# Fitting a nanobody to ribosomal protein bS20

How does a binder grip a surface where charged side chains, small nonpolar patches and exposed backbone lie side by side? Burying a polar group costs it its water, so each needs a suitable partner. That is the problem on bS20, a protein of the bacterial small ribosomal subunit, at a site made of helical segments and adjoining loops. Every structure here is computed, and every verdict on binding is a prediction from the modeled interface, not a measurement.

Target: MANIKSQIKRNRQNEKRRLRNRTVRGTARTAVNNARKVVETGKPESKEAVMKAISMLDKAAEKGVIHKNNAARRKSRLMKHLAALTGKSE

Starting nanobody: QVQLQESGGGLVQPGGSLRLSCAASGSGFRIIESGWYRQTPGNQRELVATINKDGEIRYADSLKGRFTISRENAENTVYLQMNSLKPEDTAIYYCKYAVALSSDDYRGYWGQGTQVTVSS

Predicted starting complex, target first:
């Protein structure tokens, strides 16, 4: 059994982890939403925005904040949308 | 499905003008961006001009001032006015539409290409 001092330390560490994970998940969601918006404008910044969203999704998956299958699915969709704009589609 | 119809190409003398048009027909799509590209043998297609859904226009730097892109929203048609044509403008010109078929289904469509030849 953990003593009361050990429980207090563990609780503080758990709260820090929860805040960090919420921030990582929110950053990834914001980057994905921004990439979707920029792709829809057709502006040349779309590639940069998509690559930033991919990086944030990879980081979130590496930290276990989102499932890797979810990250892969979102990345694939973003890349397909970018291809429609860059002239790689047929 | 989206179907594209290009017209307006041909042979013109240096200093002349041509107007290309490209109409998109069909249903079930929303236009994100439309524009024009060109290609010479052995080279990659290069951007000429685009216009996005918000009306923002982009030109290749080397062509700014001679070429004008415009569109007719009611007809889903994009135009390229080409003035002061030079022999180096000789190429196959392609229209392109980037469209959304749904909130998560985006497609790019190319015209079949129209030859523009500038020769004295």
């Amino acid at each position: 059994m953990a003593n009361i001092k050990s429980q207090i330390k563990r609780n503080r560490q758990n709260e820090k982890r929860r805040l960090r994970n919420r921030t990582v998940r929110g950053t990834a969601r914001t980057a994905v939403n921004n990439a979707r918006k920029v792709v829809e404008t057709g502006k040349p910044e779309s590639k940069e925005a998509v690559m930033k969203a991919i990086s944030m999704l990879d980081k979130a998956a590496e930290k276990g904040v989102i499932h890797k299958n979810n990250a892969a699915r979102r990345k694939s969709r973003l890349m397909k949308h970018l291809a429609a704009l860059t002239g790689k589609s047929e | 499905q989206v179907q594209l119809q290009e017209s307006g190409g041909g042979l013109v003398q240096p200093g002349g003008s041509l107007r290309l048009s490209c109409a998109a027909s069909g249903s079930g799509f929303r236009i994100i961006e439309s524009g024009w590209y060109r290609q010479t043998p052995g080279n990659q297609r290069e951007l000429v001009a685009t216009i996005n859904k918000d009306g923002e226009i982009r030109y290749a730097d080397s062509l700014k001032g001679r070429f004008t892109i415009s569109r007719e929203n009611a007809e889903n048609t994009v135009y390229l006015q080409m003035n002061s044509l030079k022999p180096e403008d000789t190429a196959i010109y392609y229209c392109k539409y980037a469209v959304a078929l749904s909130s998560d289904d985006y497609r790019g469509y190319w015209g079949q290409g129209t030859q523009v030849t500038v020769s004295s």

Residues are numbered sequentially along each chain, not by an antibody scheme. Each step alters the nanobody and is judged against the best design so far.

## Step 1: Gly108Ser

What happens when a CDR3 glycine gains a small polar side chain? The substitution is predicted to impair binding. Gly108 only grazes the target's Ala84 and Glu90, and the serine variant cannot be docked reliably. Such faint contacts do not explain the loss. Glycine stays.

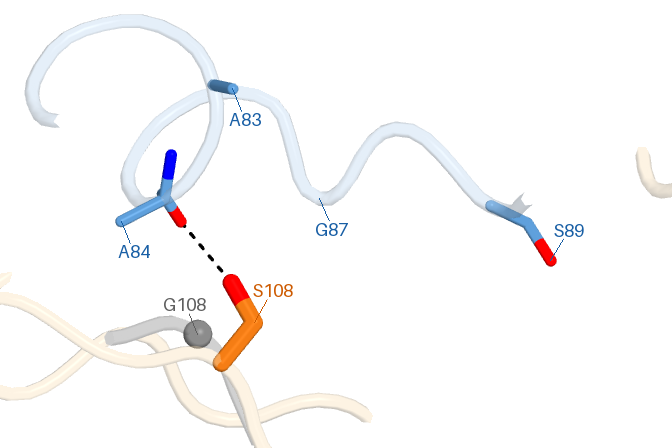
Gly108Ser near Ala84 and Gly87, with the old side chain gray, the new one orange and target residues blue. Here and below, any dashes link polar atoms that lie close in one sampled model; only those that persist from model to model count as bonds in the text.

## Step 2: Arg58His

Can histidine stand in for arginine in CDR2? The variant is less likely to bind, by the model. Arg58 rests against the target's Pro44, whereas histidine leaves the placement uncertain. Its shorter, stiffer side chain may not reach the proline. Arginine is retained.

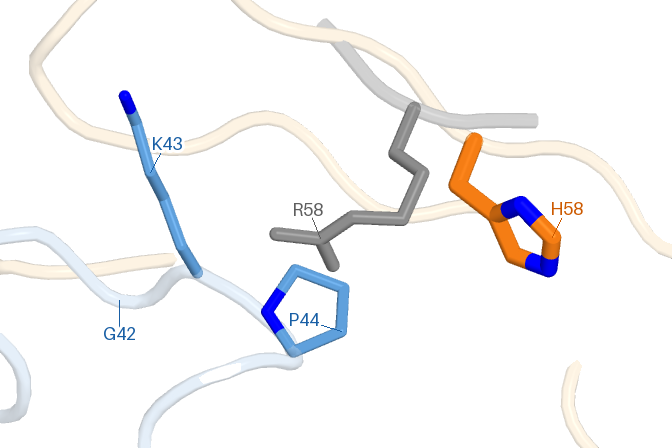
Arg58His beside the target's Lys43 and Pro44.

## Step 3: Asp54Leu

What does trading a CDR2 charge for a hydrocarbon do? The prediction is essentially unchanged. Asp54 has no lasting contact, while leucine lies against the target's Thr41 and Lys43, and the binder's Asn52 gains a hydrogen bond to the backbone of target Gly42. The added contacts bring no clear advantage, and the substitution is not adopted.

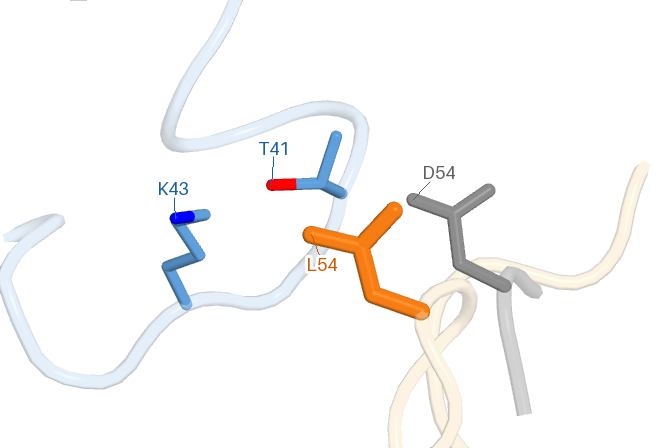
Asp54Leu with the target's Thr41 and Lys43.

## Step 4: Glu33Gln and Tyr106His

How does the design fare with an amide in CDR1 and a smaller ring in CDR3? It comes out ahead in the prediction, and both substitutions carry forward. Glu33 hardly meets the target's Gly42 and Leu85. Gln33 hydrogen-bonds to the Gly42 backbone and packs against Leu85, plausibly because a neutral amide is easier to bury and can donate to a carbonyl. His106 gives up tyrosine's hydrogen bond to the target's Glu40 but sits against both Glu40 and His81. This step alone cannot divide the credit.

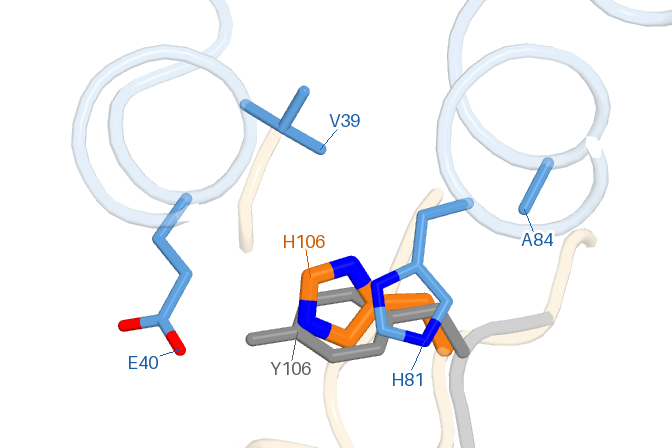
Tyr106His near the target's Glu40 and His81.

## Step 5: Gly108Ser

What does serine do at 108 with Gln33 and His106 present? This design is expected to be a weaker binder. Serine turns a glancing contact with the target's Ala84 into packing, and the binder's Ile32 gains contact with Leu85. However, the binder's Glu56 loses its salt bridge to target Lys43, which may outweigh those gains. Glycine remains.

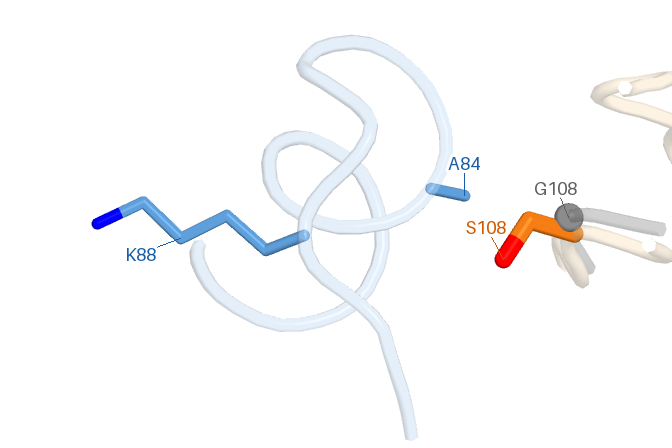
Gly108Ser with the target's Ala84 and Lys88.

## Step 6: His106Tyr

What if position 106 returns to tyrosine while Gln33 stays? The reversal comes out behind in the prediction. Tyrosine adds the target's Val39 to the contacts with Glu40 and His81, but the binder's Asp104 loses its salt bridge to target Arg36. The larger ring may shift CDR3. This comparison isolates a benefit of histidine alongside Gln33, and His106 is kept.

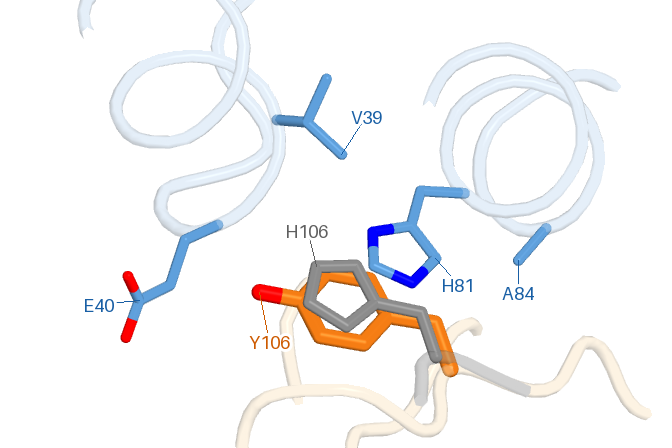
His106Tyr among the target's Val39, Glu40 and His81.

## Step 7: Ile32Val and Arg107Val

What follows from placing valine in both CDR1 and CDR3? The pair is predicted to impair binding severely and is discarded. Ile32 packs against the target's Glu40, and Arg107 only brushes Ala84. With the valines, no dependable complex emerges. Shortened packing or an altered CDR3 could be responsible, and the two cannot be separated.

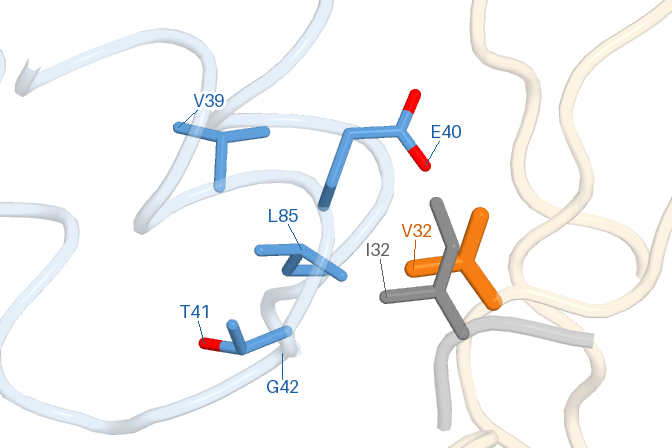
Ile32Val near the target's Glu40 and Leu85.

## Step 8: Ile32Trp

How does a large aromatic ring do at the same CDR1 position? By the model, the variant is far less likely to bind. Isoleucine's fit against the target's Glu40 gives way to an unresolved binding arrangement, perhaps because the space is too tight for an indole. Ile32 stays.

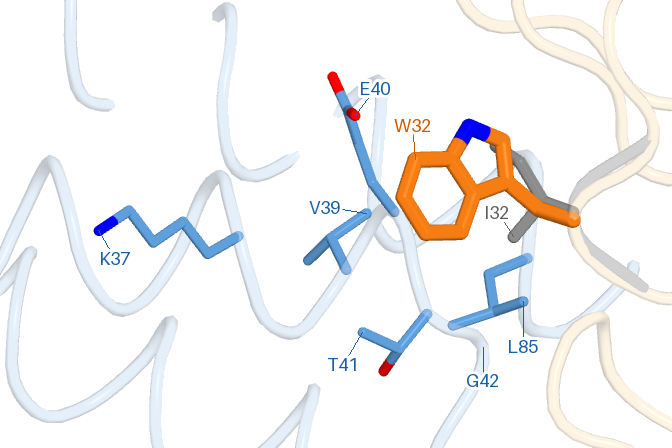
Ile32Trp, laid onto the earlier design's pose, near the target's Val39, Glu40 and Leu85.

## Step 9: Lys53Leu

Can leucine take over from a CDR2 lysine? A weaker binder is expected. Lys53 lies along the target's Thr41, but leucine holds no persistent contact. A branched hydrocarbon may lack both the reach and the polarity to engage the threonine from here. Lysine is kept.

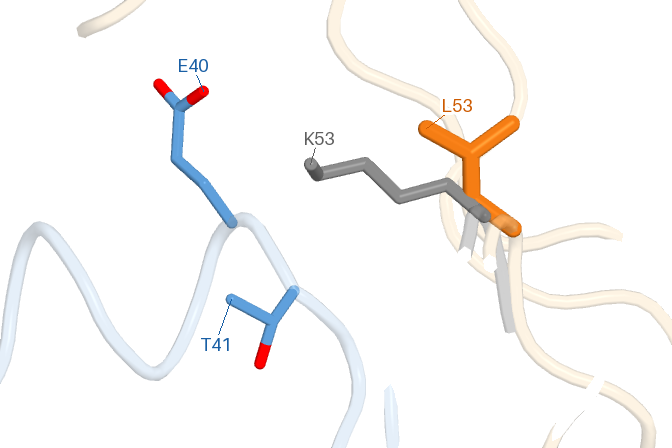
Lys53Leu beside the target's Glu40 and Thr41.

## Step 10: Asp54Leu

What does leucine do at 54 in the design carrying Gln33 and His106? It is predicted to improve binding and joins the best design so far. Aspartate only skims the target's Thr41 and Lys43, while leucine packs against both, probably using the threonine methyl and the lysine's hydrocarbon stem. The binder's Gln33 also gains a hydrogen bond to the backbone of target Leu85. Since the same substitution is neutral in step 3, its value appears to depend on the rest of the interface.

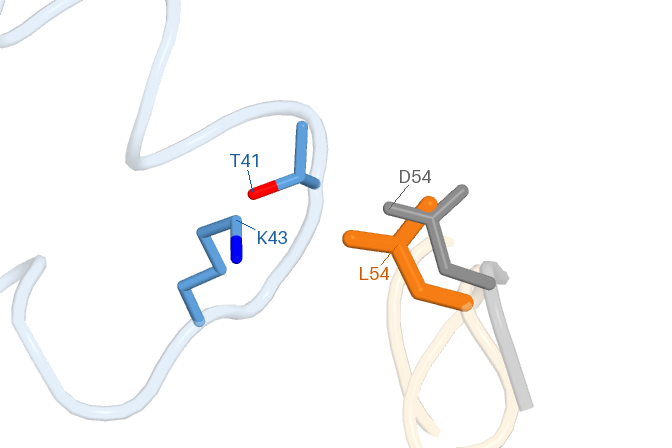
Asp54Leu next to the target's Thr41 and Lys43.

## Step 11: Gly108Ser

And serine at 108, now that Leu54 is in place? This version is more likely to bind, by the model, and is carried forward. Serine again settles against the target's Ala84, and the contacts along the target's tail rearrange. The binder's Lys96 exchanges packing on Gly87 for a hydrogen bond to its backbone, framework Trp110 moves from Gly87 to Lys88, and framework Tyr37 also meets Lys88.

Unlike in step 5, the Glu56 salt bridge to target Lys43 survives. Leu54 is the only sequence difference between those two variants, so it may steady the CDR2 side while the other side adjusts.

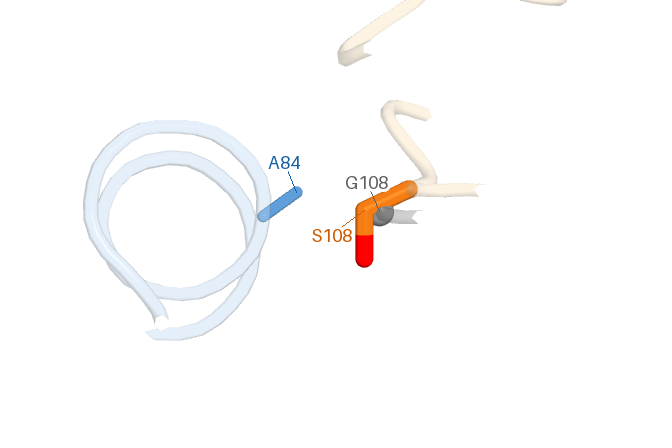
Gly108Ser beside the target's Ala84.

## Step 12: Lys53Ser

Does a short hydroxyl side chain suit position 53? Predicted binding holds about level. Lysine's packing on the target's Thr41 is replaced by a hydrogen bond to that residue's backbone. Given the leucine result, staying in touch with Thr41 seems to matter more than the charge. With no gain, Lys53 remains.

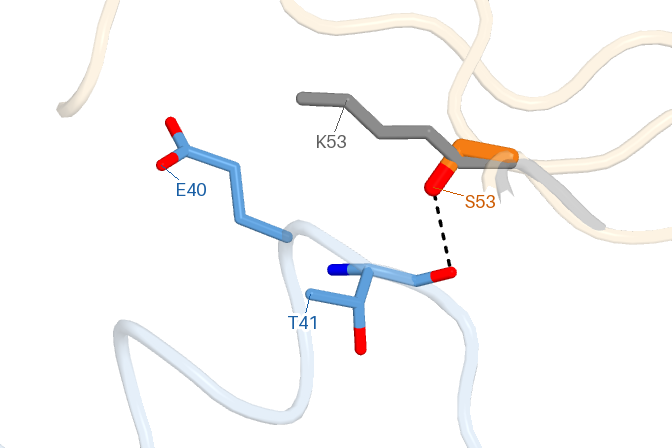
Lys53Ser near the target's Glu40 and Thr41.

## Step 13: Lys53His and Arg107Gln

What about histidine in CDR2 together with glutamine in CDR3? The pair falls far behind in the prediction and is dropped. Lys53 contacts the target's Thr41 and Arg107 scarcely reaches Ala84, but the variant has no trustworthy placement. Both designs that replace Arg107 fare badly, hinting at a role in loop shape or charge, though each carries another substitution that could be the cause.

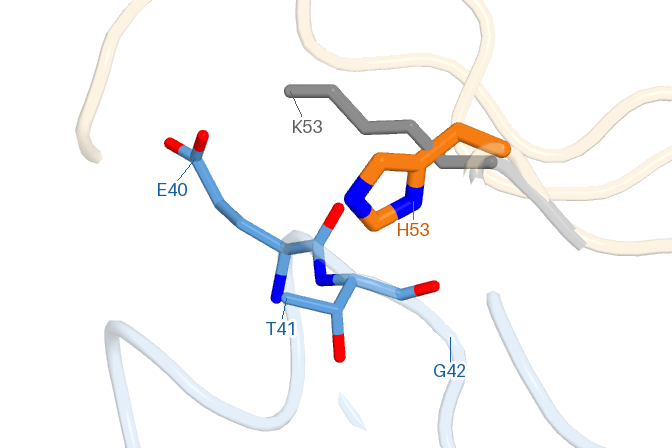
Lys53His, laid onto the earlier design's pose, near the target's Glu40, Thr41 and Gly42.

## Step 14: Lys96Ser and Ala98Gly

What comes of shortening two CDR3 side chains? The result is expected to be a much weaker binder. Lys96 hydrogen-bonds to the backbone of the target's Ala84, Leu85 and Gly87, where a helix ends and exposed carbonyls suit an ammonium group. Ala98 packs against Leu85. Serine probably cannot reach as far, and glycine has no methyl to offer. The model finds no convincing complex, though neither substitution can be blamed alone. Both original residues stay.

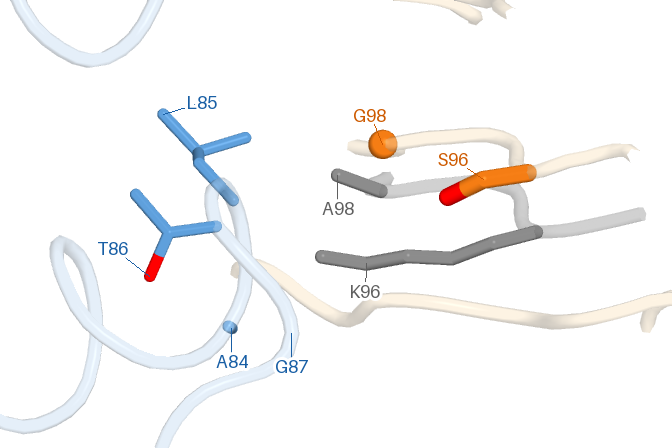
Lys96Ser and Ala98Gly by the target's Ala84, Leu85, Thr86 and Gly87.

## Step 15: Arg30Ser

How much does a CDR1 arginine contribute? Replacing it makes little difference to predicted binding. Arg30 forms a salt bridge with the target's Glu40, while serine makes no sustained contact. An ion pair exposed to water may barely repay the cost of forming it. Arg30 stays, since serine offers no advantage.

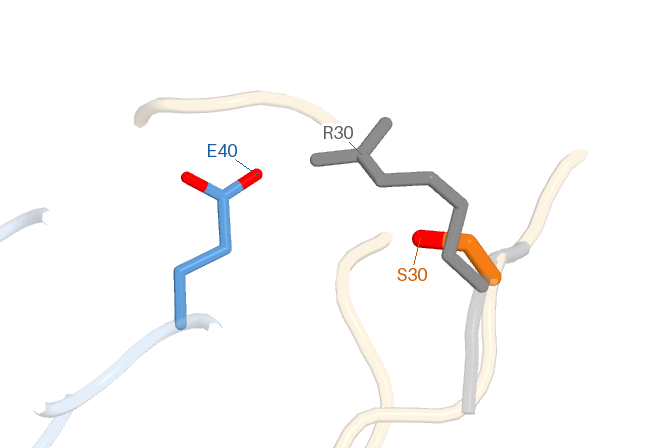
Arg30Ser with the target's Glu40.

## Step 16: Ser108Leu

How does a larger, nonpolar residue fare at 108? It is predicted to impair binding. Leucine extends serine's packing from the target's Ala84 to Gly87, but the binder's Gln33 and Lys96 lose their hydrogen bonds to the backbone of Leu85 and Ala84, respectively. The added bulk may push the helix end away from its polar partners. Serine is retained.

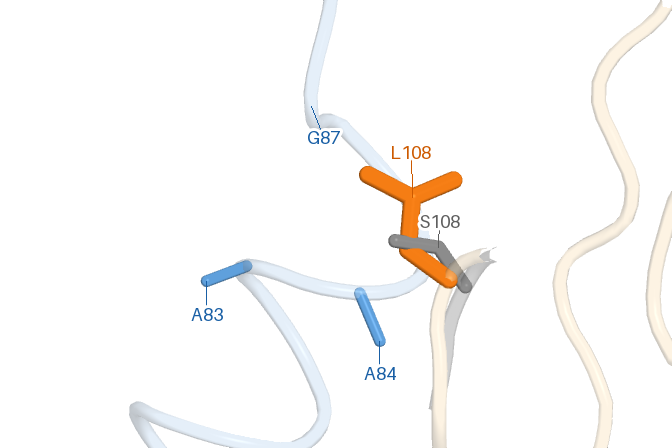
Ser108Leu near the target's Ala84 and Gly87.

## Step 17: Glu56Tyr

Can an aromatic ring replace a CDR2 carboxylate? The variant is much less likely to bind, by the model. Glu56 pairs with the target's Lys43, and with tyrosine the docking becomes unreliable. Lost charge, added bulk or both may be responsible. Glu56 is kept.

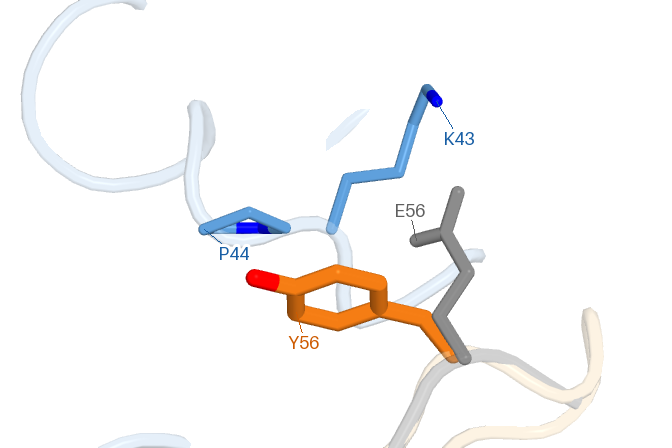
Glu56Tyr, laid onto the earlier design's pose, beside the target's Lys43 and Pro44.

## The resulting design

The best design overall comes from step 11 and carries Glu33Gln, Asp54Leu, Tyr106His and Gly108Ser. It is predicted to bind far better than the starting nanobody, with a confidently modeled interface.

Final nanobody: QVQLQESGGGLVQPGGSLRLSCAASGSGFRIIQSGWYRQTPGNQRELVATINKLGEIRYADSLKGRFTISRENAENTVYLQMNSLKPEDTAIYYCKYAVALSSDDHRSYWGQGTQVTVSS

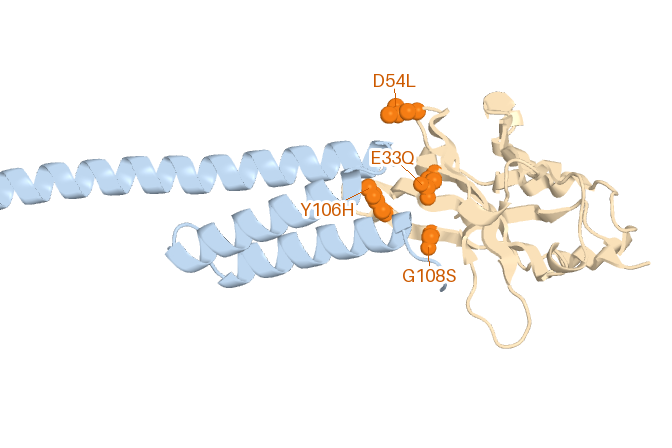
The final complex, with the target pale blue, the binder pale orange and side chains that differ from the start as orange spheres.

## What this target wants from a binder

At the helix end around the target's Ala84, Leu85 and Gly87, the predictions favor hydrogen-bond donors to the backbone, supplied by the binder's Lys96 and Gln33, with small residues alongside: Ala98 and, once Leu54 is present, Ser108. The framework's Tyr37 and Trp110 cover the target's Lys88.

Around the target's Thr41 and Lys43, they favor nonpolar Leu54, acidic Glu56 and a residue at 53 that keeps contact, either lysine or serine. At the target's Glu40 and His81, they favor the moderate size of Ile32 and His106. The binder's Asp104 bridges the target's Arg36 and Arg77, although it is never substituted, while the Arg30 salt bridge appears dispensable.

The predictions argue against extra bulk at 32, 106 or 108, leucine at 53, histidine at 58, tyrosine at 56, and trimming 96 and 98 together. They also suggest caution with Arg107. Added packing tends to help only when the existing polar contacts survive, so a substitution is best judged in the design that will carry it.